The starting nanobody sat against a mostly helical face of a Myb/SANT-like domain-containing protein from Pleurotus eryngii.

Target: MKGKKAIWMTANDKALLDCLLAQQAAGNQGDNGWKTLVWIVVEGSLKGSEERSKGSHKTATSCRDRFKSLKESFLVVQVLRSLSGFGWDDQQHLVTATDNVWDKYIDKHPSAKKWRKKCNW

Starting design: EVQLVESGGGLVQPGGSLRLSCVGSGRFSFGFSMGWYRQAPGQEPEFLARISIFFGNKYADSVKGRFTISRDLAKSTVYLQMDYLKPEDTAVYYCNAGLFPGGRSAWGQGTQVTVSS

Predicted structure:
């Protein structure tokens, strides 16, 4: 169907990253990013995952785009966890802080709002 | 918690090679920032190499072309292959995990590398 997007469950993200770790260990990640064929391998590892997740098939392009999104999350989480007043919840995989700390930070960094209750990886 | 143990250090002649190992244990995390540093007596710690699925492999200029970082997922191990060793490479070598999902920075105890004729 036109307009239908791939839907990524936590298990799908883990499978994506596990496959990429194996590809990195195999030497398929260089200075300029991943070798082109890596995304075909990742697509294969996610084949059929939409049966549970729903949404469209996780194509090589969808896998690459999801990886970029996960990388953005890692960068933001890395910054937040380095700041005074922020912590990490090991069970929920989310950045923690009091409402006051979040409100002050978001006032200066509006884009951070989406991370306030976002479960990551 | 993640615990890191380095091994593979020792005495080697100039021009020789060593492979250092960093074995991780405890709660598993993605391999976002695993790295190697070294420190000689009276000097500041020096970054050597880092492996990350998000940012790839990075090397300090001082070791580029001579040192190679890699990993073996089955053994929960990160390696530093060191070739063409020089007396200036003499130091204690440490592995480090940067940020983990579910954890904080972790360092190993270090392994001594001595390059001497």
């Amino acid at each position: 169907m036109k307009g239908k997007k791939a839907i990524w469950m936590t298990a799908n993200d883990k499978a994506l990253l596990d496959c990429l770790l194996a590809q990195q260990a195999a030497g398929n990640q260089g200075d300029n990013g991943w070798k082109t064929l890596v995304w075909i391998v990742v697509e294969g590892s996610l084949k059929g995952s939409e049966e549970r997740s729903k949404g469209s098939h996780k194509t090589a392009t969808s896998c690459r785009d999801r990886f970029k999104s996960l990388k953005e999350s890692f960068l933001v989480v890395q910054v937040l966890r380095s700041l005074s007043g922020f912590g990490w919840d090991d069970q929920q995989h989310l950045v923690t802080a009091t409402d006051n700390v979040w409100d002050k930070y978001i006032d200066k960094h509006p884009s951070a709002k989406k991370w306030r209750k976002k479960c990551n990886w | 918690e993640v615990q890191l143990v380095e091994s593979g250090g020792g005495l080697v002649q100039p021009g020789g090679s060593l492979r250092l190992s960093c074995v991780g244990s405890g709660r598993f995390s993605f391999g976002f920032s695993m790295g190697w540093y070294r420190q000689a007596p009276g000097q500041e710690p020096e970054f050597l190499a880092r492996i990350s699925i998000f940012f790839g492999n990075k090397y300090a200029d001082s070791v580029k072309g001579r040192f190679t970082i890699s990993r073996d997922l089955a053994k929960s191990t990160v390696y530093l292959q060191m070739d063409y060793l020089k007396p200036e490479d003499t130091a204690v070598y440490y592995c480090n995990a940067g940020l983990f999902p579910g954890g904080r920075s972790a360092w190993g105890q270090g392994t001594q590398v001595t390059v001497s004729s």

Binder CDR2 made most of the contacts, reaching from the target's Leu17, Leu21 and Gln24 across to its Phe67, Lys71 and Phe74. CDR1 and framework residues Arg71 and Leu73 also touched the target, while CDR3 reached its Arg81. All structures and binding effects here were computed, not measured. Numbering is sequential along each chain. Edited residues belong to the binder, and the partners they touch to the target.

The first variant changed Ile51 to Gln, where isoleucine lay against target Gln24. Predicted binding was essentially unchanged. Glutamine kept that contact, though binder Arg71 lost its hydrogen bond to Gln24.

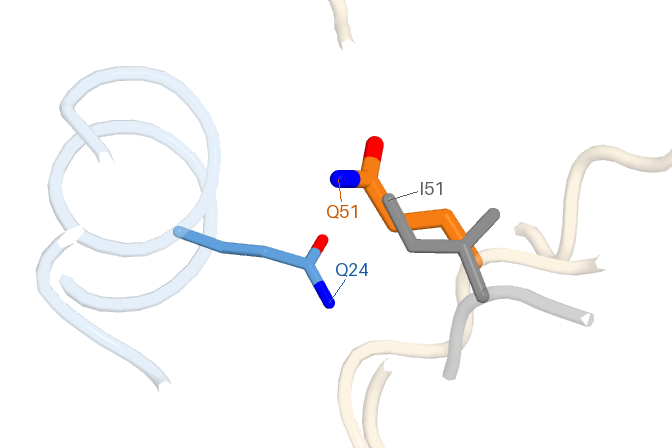
Ile51 to Gln beside Gln24, with the old side chain gray, the new one orange and target residues blue. Each close-up shows one of several predicted models, with close polar atoms joined by dashes; a bond that most other predictions lack is treated as absent in the text.

Phe54 to Leu replaced a ring nestled among target Phe67, Leu70, Lys71 and Phe74. This was predicted to weaken binding. Leucine kept the backbone hydrogen bond to Lys71 but lost Leu70, suggesting that it filled this hydrophobic pocket less well.

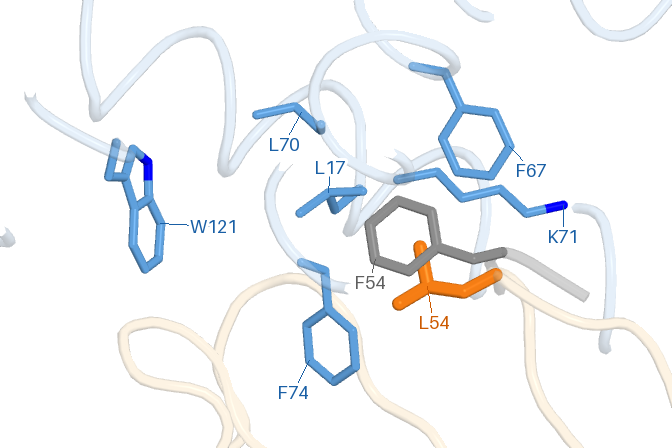
Phe54 to Leu among target Phe67, Leu70, Lys71 and Phe74.

Phe54 to Asp put a charge in the same pocket, and weaker binding was predicted. The pose shifted, with aspartate forming a salt bridge to target Lys71 and hydrogen bonds to Gln29 and Trp34. These apparently could not repay the lost aromatic packing.

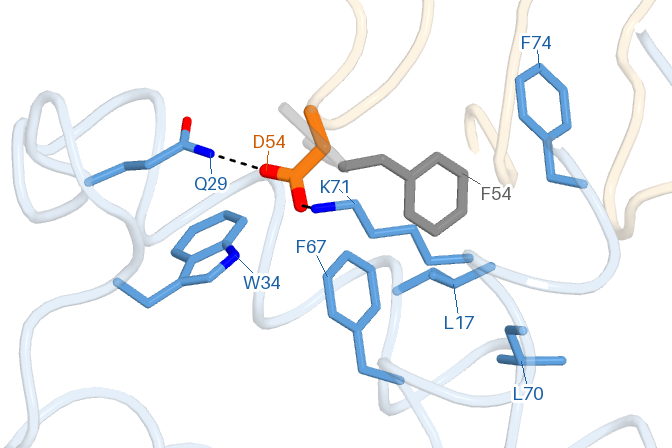
Phe54 to Asp, with target Gln29, Trp34, Phe67 and Lys71.

Phe28 to Val altered a CDR1 residue with no persistent target contact. Predicted binding held level, and valine stayed out of the interface too.

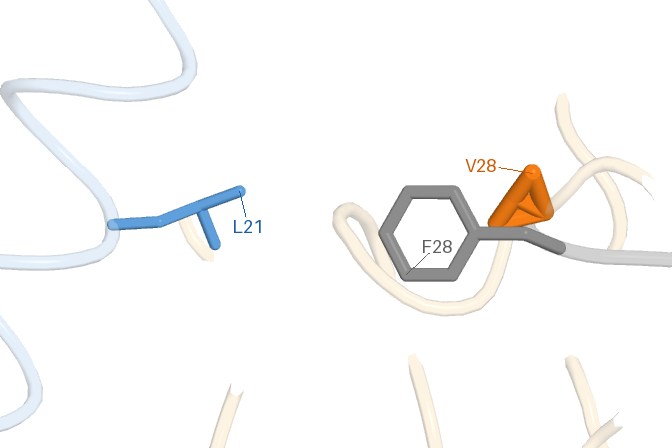
Phe28 to Val, with target Leu21.

Ile53 to Val came with Phe54 to Leu, the isoleucine having rested on target Leu17, Leu21 and Trp34 beside the ring's pocket. The pair was predicted to weaken binding. Valine traded Leu17 for Leu20, and leucine retained only Phe67. Since the leucine edit had already fared poorly alone, valine's share was unclear.

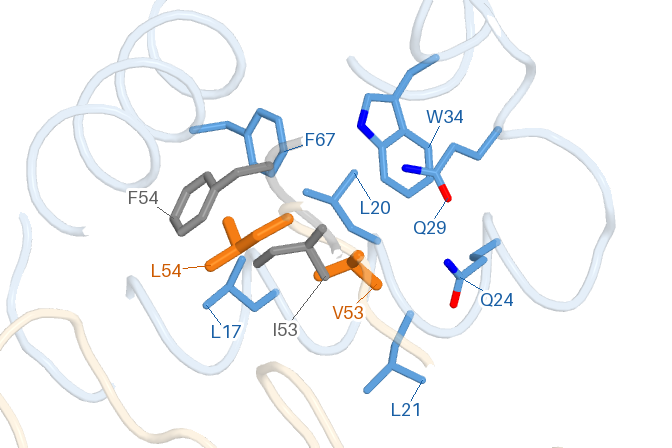
Ile53 to Val and Phe54 to Leu, with target Leu17, Leu20, Leu21, Trp34 and Phe67.

Next came Phe32 to Tyr and Phe55 to Tyr. Both old rings touched target Phe74, and Phe55 also met Lys71 and Leu75. Together the edits were predicted to strengthen binding, and this variant became the incumbent. Tyr32 lay against Leu17, Asp18, Leu21 and Trp121 and hydrogen-bonded to Asp18, while Tyr55 only grazed the target. The new hydrogen bond was a plausible contributor, though neither edit was tested alone.

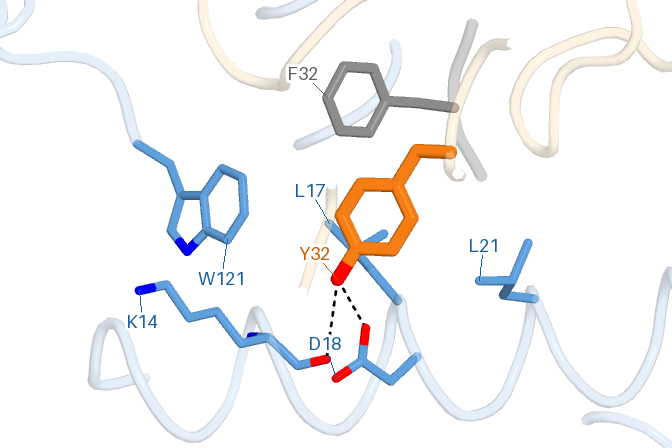
Phe32 to Tyr near target Leu17, Asp18, Leu21 and Trp121, with the old binder overlaid on the new pose.

Tyr32 to Phe removed the hydroxyl from the residue bonded to target Asp18, and Ser105 to Asp changed a position outside the interface. The prediction was for weaker binding. Phenylalanine kept Leu17 and Leu21 but lost Asp18 and Trp121. Asp105 found no lasting partner, so the missing hydroxyl seemed the likelier cause.

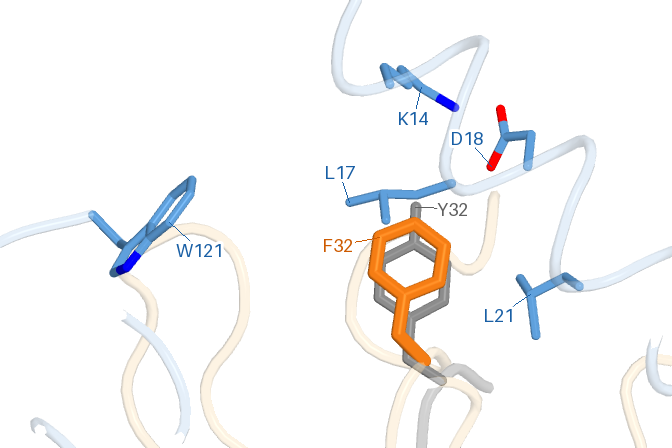
Tyr32 to Phe beside target Leu17, Asp18 and Leu21.

Tyr32 to Lys, again at the Asp18 site, was paired with Phe100 to Trp, whose old ring now lay on target Leu70 and Phe74. This combination was predicted to weaken binding. Trp100 settled against Val77, Arg81, Trp88 and Trp121, but lysine made no stable contact. A positive charge apparently could not stand in for tyrosine, even with an acid on offer.

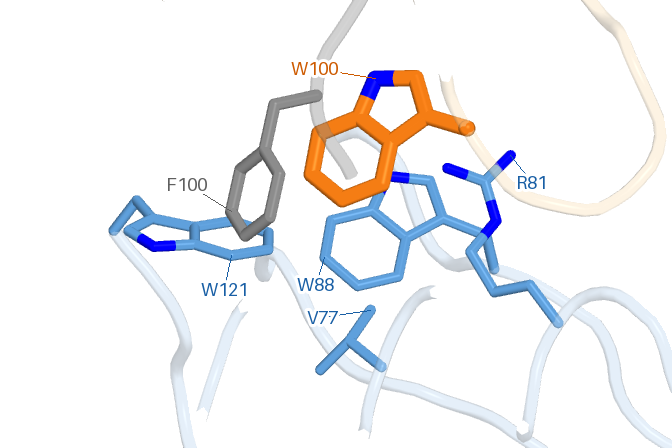
Phe100 to Trp among target Val77, Arg81, Trp88 and Trp121, with the old binder overlaid on the new pose.

Tyr32 to Glu and Ile53 to Val changed residues that shared target Leu17 and Leu21. Predicted binding fell below the incumbent's. Glutamate touched only Phe74, perhaps repelled by Asp18, and the shorter valine lost Leu17 and Gln24.

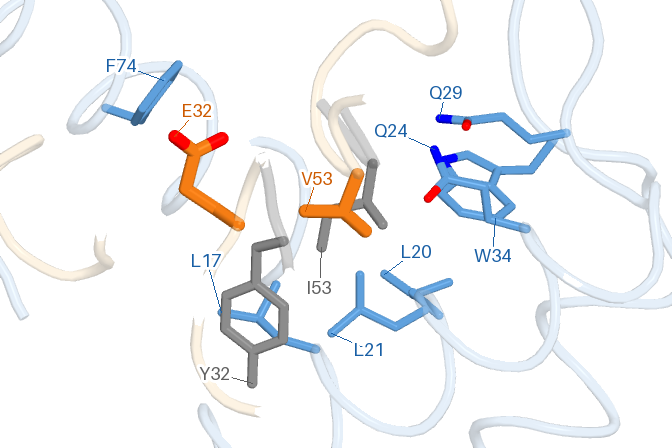
Tyr32 to Glu and Ile53 to Val, with target Leu17, Leu21, Gln24 and Phe74.

Phe54 to Leu returned alongside Gly56 to Leu. The ring by now also reached target Leu17, while glycine just brushed Gln29. The edits were predicted to weaken binding greatly. Leu54 lost Leu17, and Leu56 met Asp31. Replacing a flexible glycine may have strained the loop, but the contacts did not explain so large a drop.

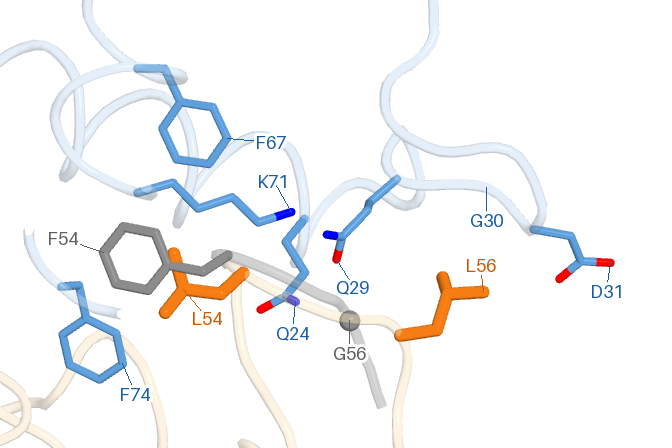
Phe54 to Leu and Gly56 to Leu, with target Gln29, Asp31, Phe67, Lys71 and Phe74.

Tyr32 to Gly and Phe54 to His replaced the rings at both the Asp18 site and the Phe67 pocket. Far weaker binding was predicted. The binder could not be placed reliably, so no new contacts could be trusted. Losing both hydrophobic rings probably left too little to hold it.

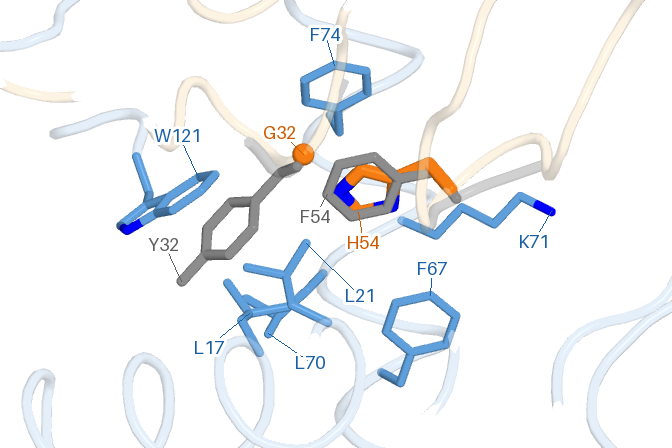
Tyr32 to Gly and Phe54 to His, with target Leu17, Leu21, Phe67 and Phe74.

Tyr55 to Val was combined with Phe100 to Trp. The tyrosine had skimmed target Gln29 and Phe74, and the phenylalanine had covered Leu70 and Phe74. This variant was predicted to strengthen binding and took over as the incumbent. Valine reached Leu75, while tryptophan added Leu17 and Trp121 to the old ring's partners. Either could have helped through extra hydrophobic packing, and the earlier setback with Trp100 now seemed more likely to reflect the loss of Tyr32.

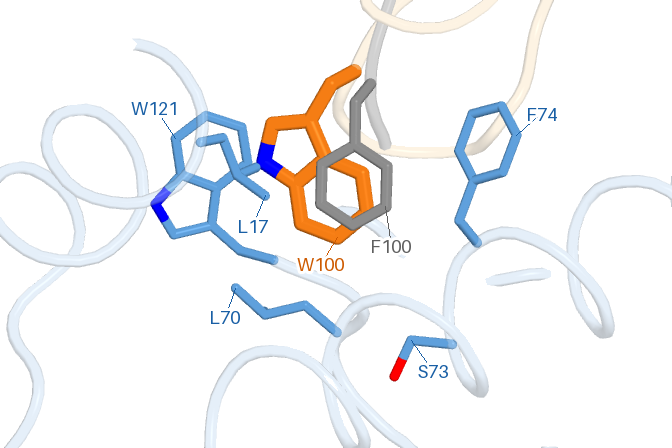
Phe100 to Trp against target Leu17, Leu70, Phe74 and Trp121.

Gly102 to Asp added a side chain where the CDR3 backbone hydrogen-bonded to target Arg81. The edit was predicted to strengthen binding and was carried forward. The bond remained, and both Asp102 and binder Pro101 now leaned on target Trp88, although binder Trp100 and Pro101 left Trp121. Better seating of the loop may explain the gain. An acid could also suit Arg81, but no salt bridge appeared.

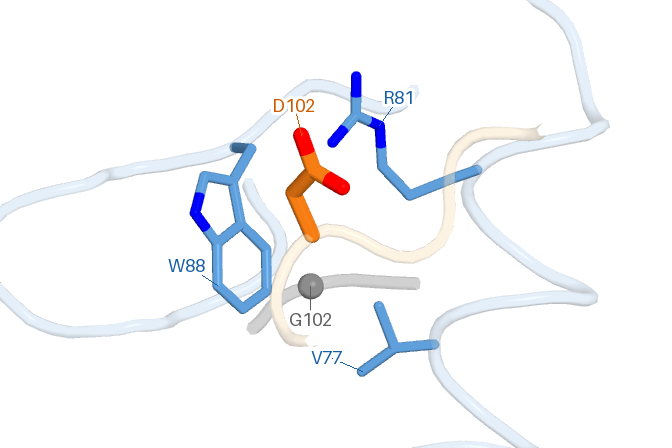
Gly102 to Asp beside target Val77, Arg81 and Trp88.

Leu99 to Val shortened a residue in glancing contact with target Phe74. It made no clear difference to predicted binding, and the incumbent stayed. Valine was equally peripheral, though binder Asp102 drew near the like charge of target Asp90.

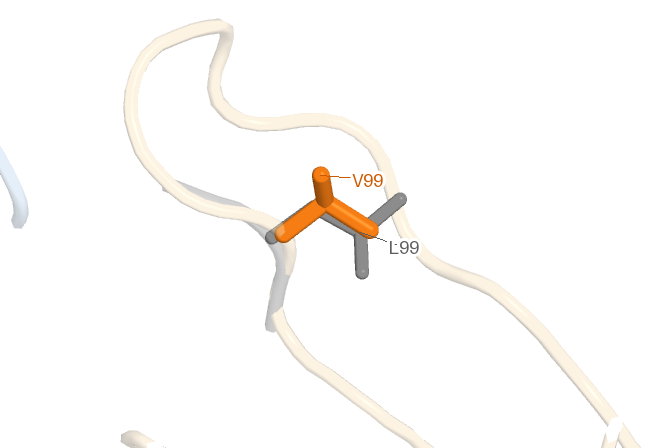
Leu99 to Val, with no target residue near enough to draw.

Tyr32 to Asn and Phe54 to Leu again changed the residues meeting target Asp18 and Phe67. They were predicted to weaken binding sharply. Asparagine held no contact, and leucine lost Leu17 and the backbone bond to Lys71. A small polar group seemingly could not supply tyrosine's reach or packing.

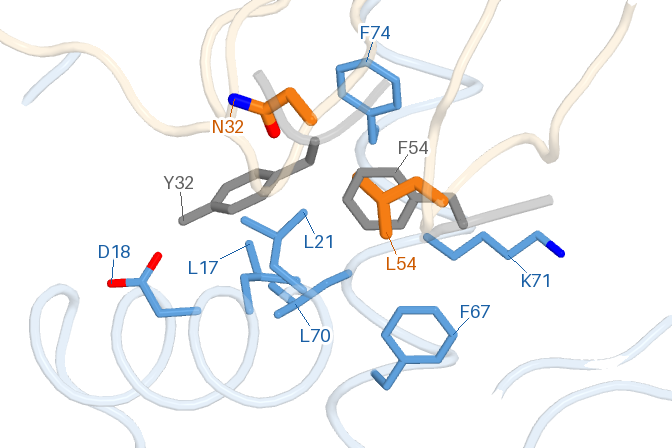
Tyr32 to Asn and Phe54 to Leu, with target Leu17, Asp18, Phe67 and Lys71.

Tyr32 to Ser, at the same Asp18 site, came with Pro101 to Ile, where proline rested on target Trp88 and His93. Predicted binding dropped steeply. Serine scarcely reached Leu21, and isoleucine met Lys14 instead of proline's partners. The missing tyrosine ring and a less constrained CDR3 could both have contributed.

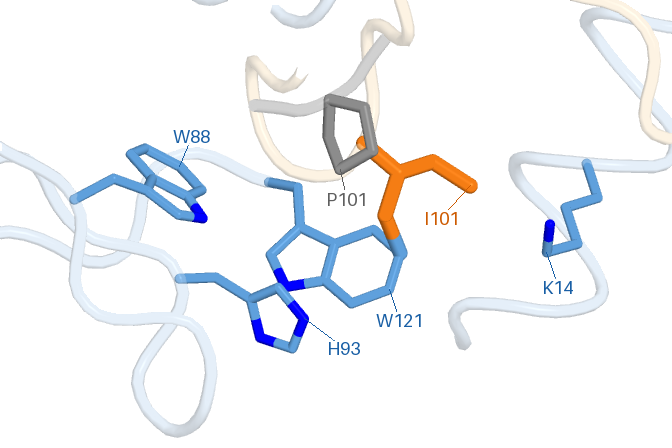
Pro101 to Ile, with target Lys14, Trp88 and His93.

Asp102 to Glu lengthened the acid beside target Arg81 and Trp88. Binding was predicted to stay about the same, so aspartate was retained. Glutamate kept both interactions, suggesting that exact length mattered little.

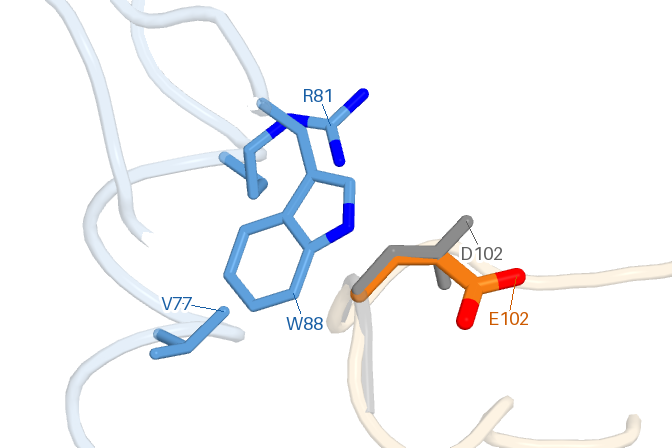
Asp102 to Glu beside target Arg81 and Trp88.

The best design overall carried Phe32 to Tyr, Phe55 to Val, Phe100 to Trp and Gly102 to Asp. It was predicted to bind far more strongly than the start, with a confidently modelled interface.

Final design: EVQLVESGGGLVQPGGSLRLSCVGSGRFSFGYSMGWYRQAPGQEPEFLARISIFVGNKYADSVKGRFTISRDLAKSTVYLQMDYLKPEDTAVYYCNAGLWPDGRSAWGQGTQVTVSS

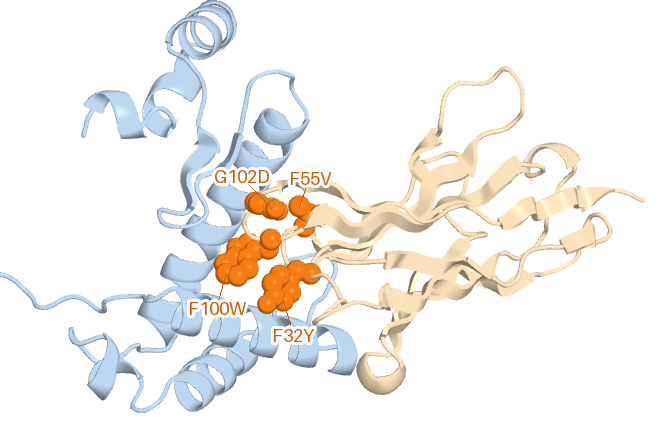
The final complex, with the target pale blue, the binder pale orange and side chains that differ from the start as orange spheres.

The predictions favored a binder that covered the target's hydrophobic helical face and hydrogen-bonded around its edges. Binder position 54 did best with phenylalanine against target Leu17, Phe67, Lys71 and Phe74. Position 32 favored tyrosine, with its ring on Leu17 and Leu21 and a hydrogen bond to Asp18. Binder Ile53 covered Leu17, Leu20, Leu21 and Trp34, while the CDR2 backbone bonded to Gln24, Gln29 and Lys71.

The predictions also favored, as a pair, a compact hydrophobic residue at 55 against target Leu75 and tryptophan at 100 between Leu17 and Phe74. Toward Arg81 and Trp88, they favored Pro101 followed by either acid at 102. Positions 28, 51 and 99 tolerated the edits tried. The main things to avoid were smaller or charged replacements for Tyr32 and Phe54. Shortening Ile53 and replacing Gly56 or Pro101 also looked unpromising, though those edits were never isolated.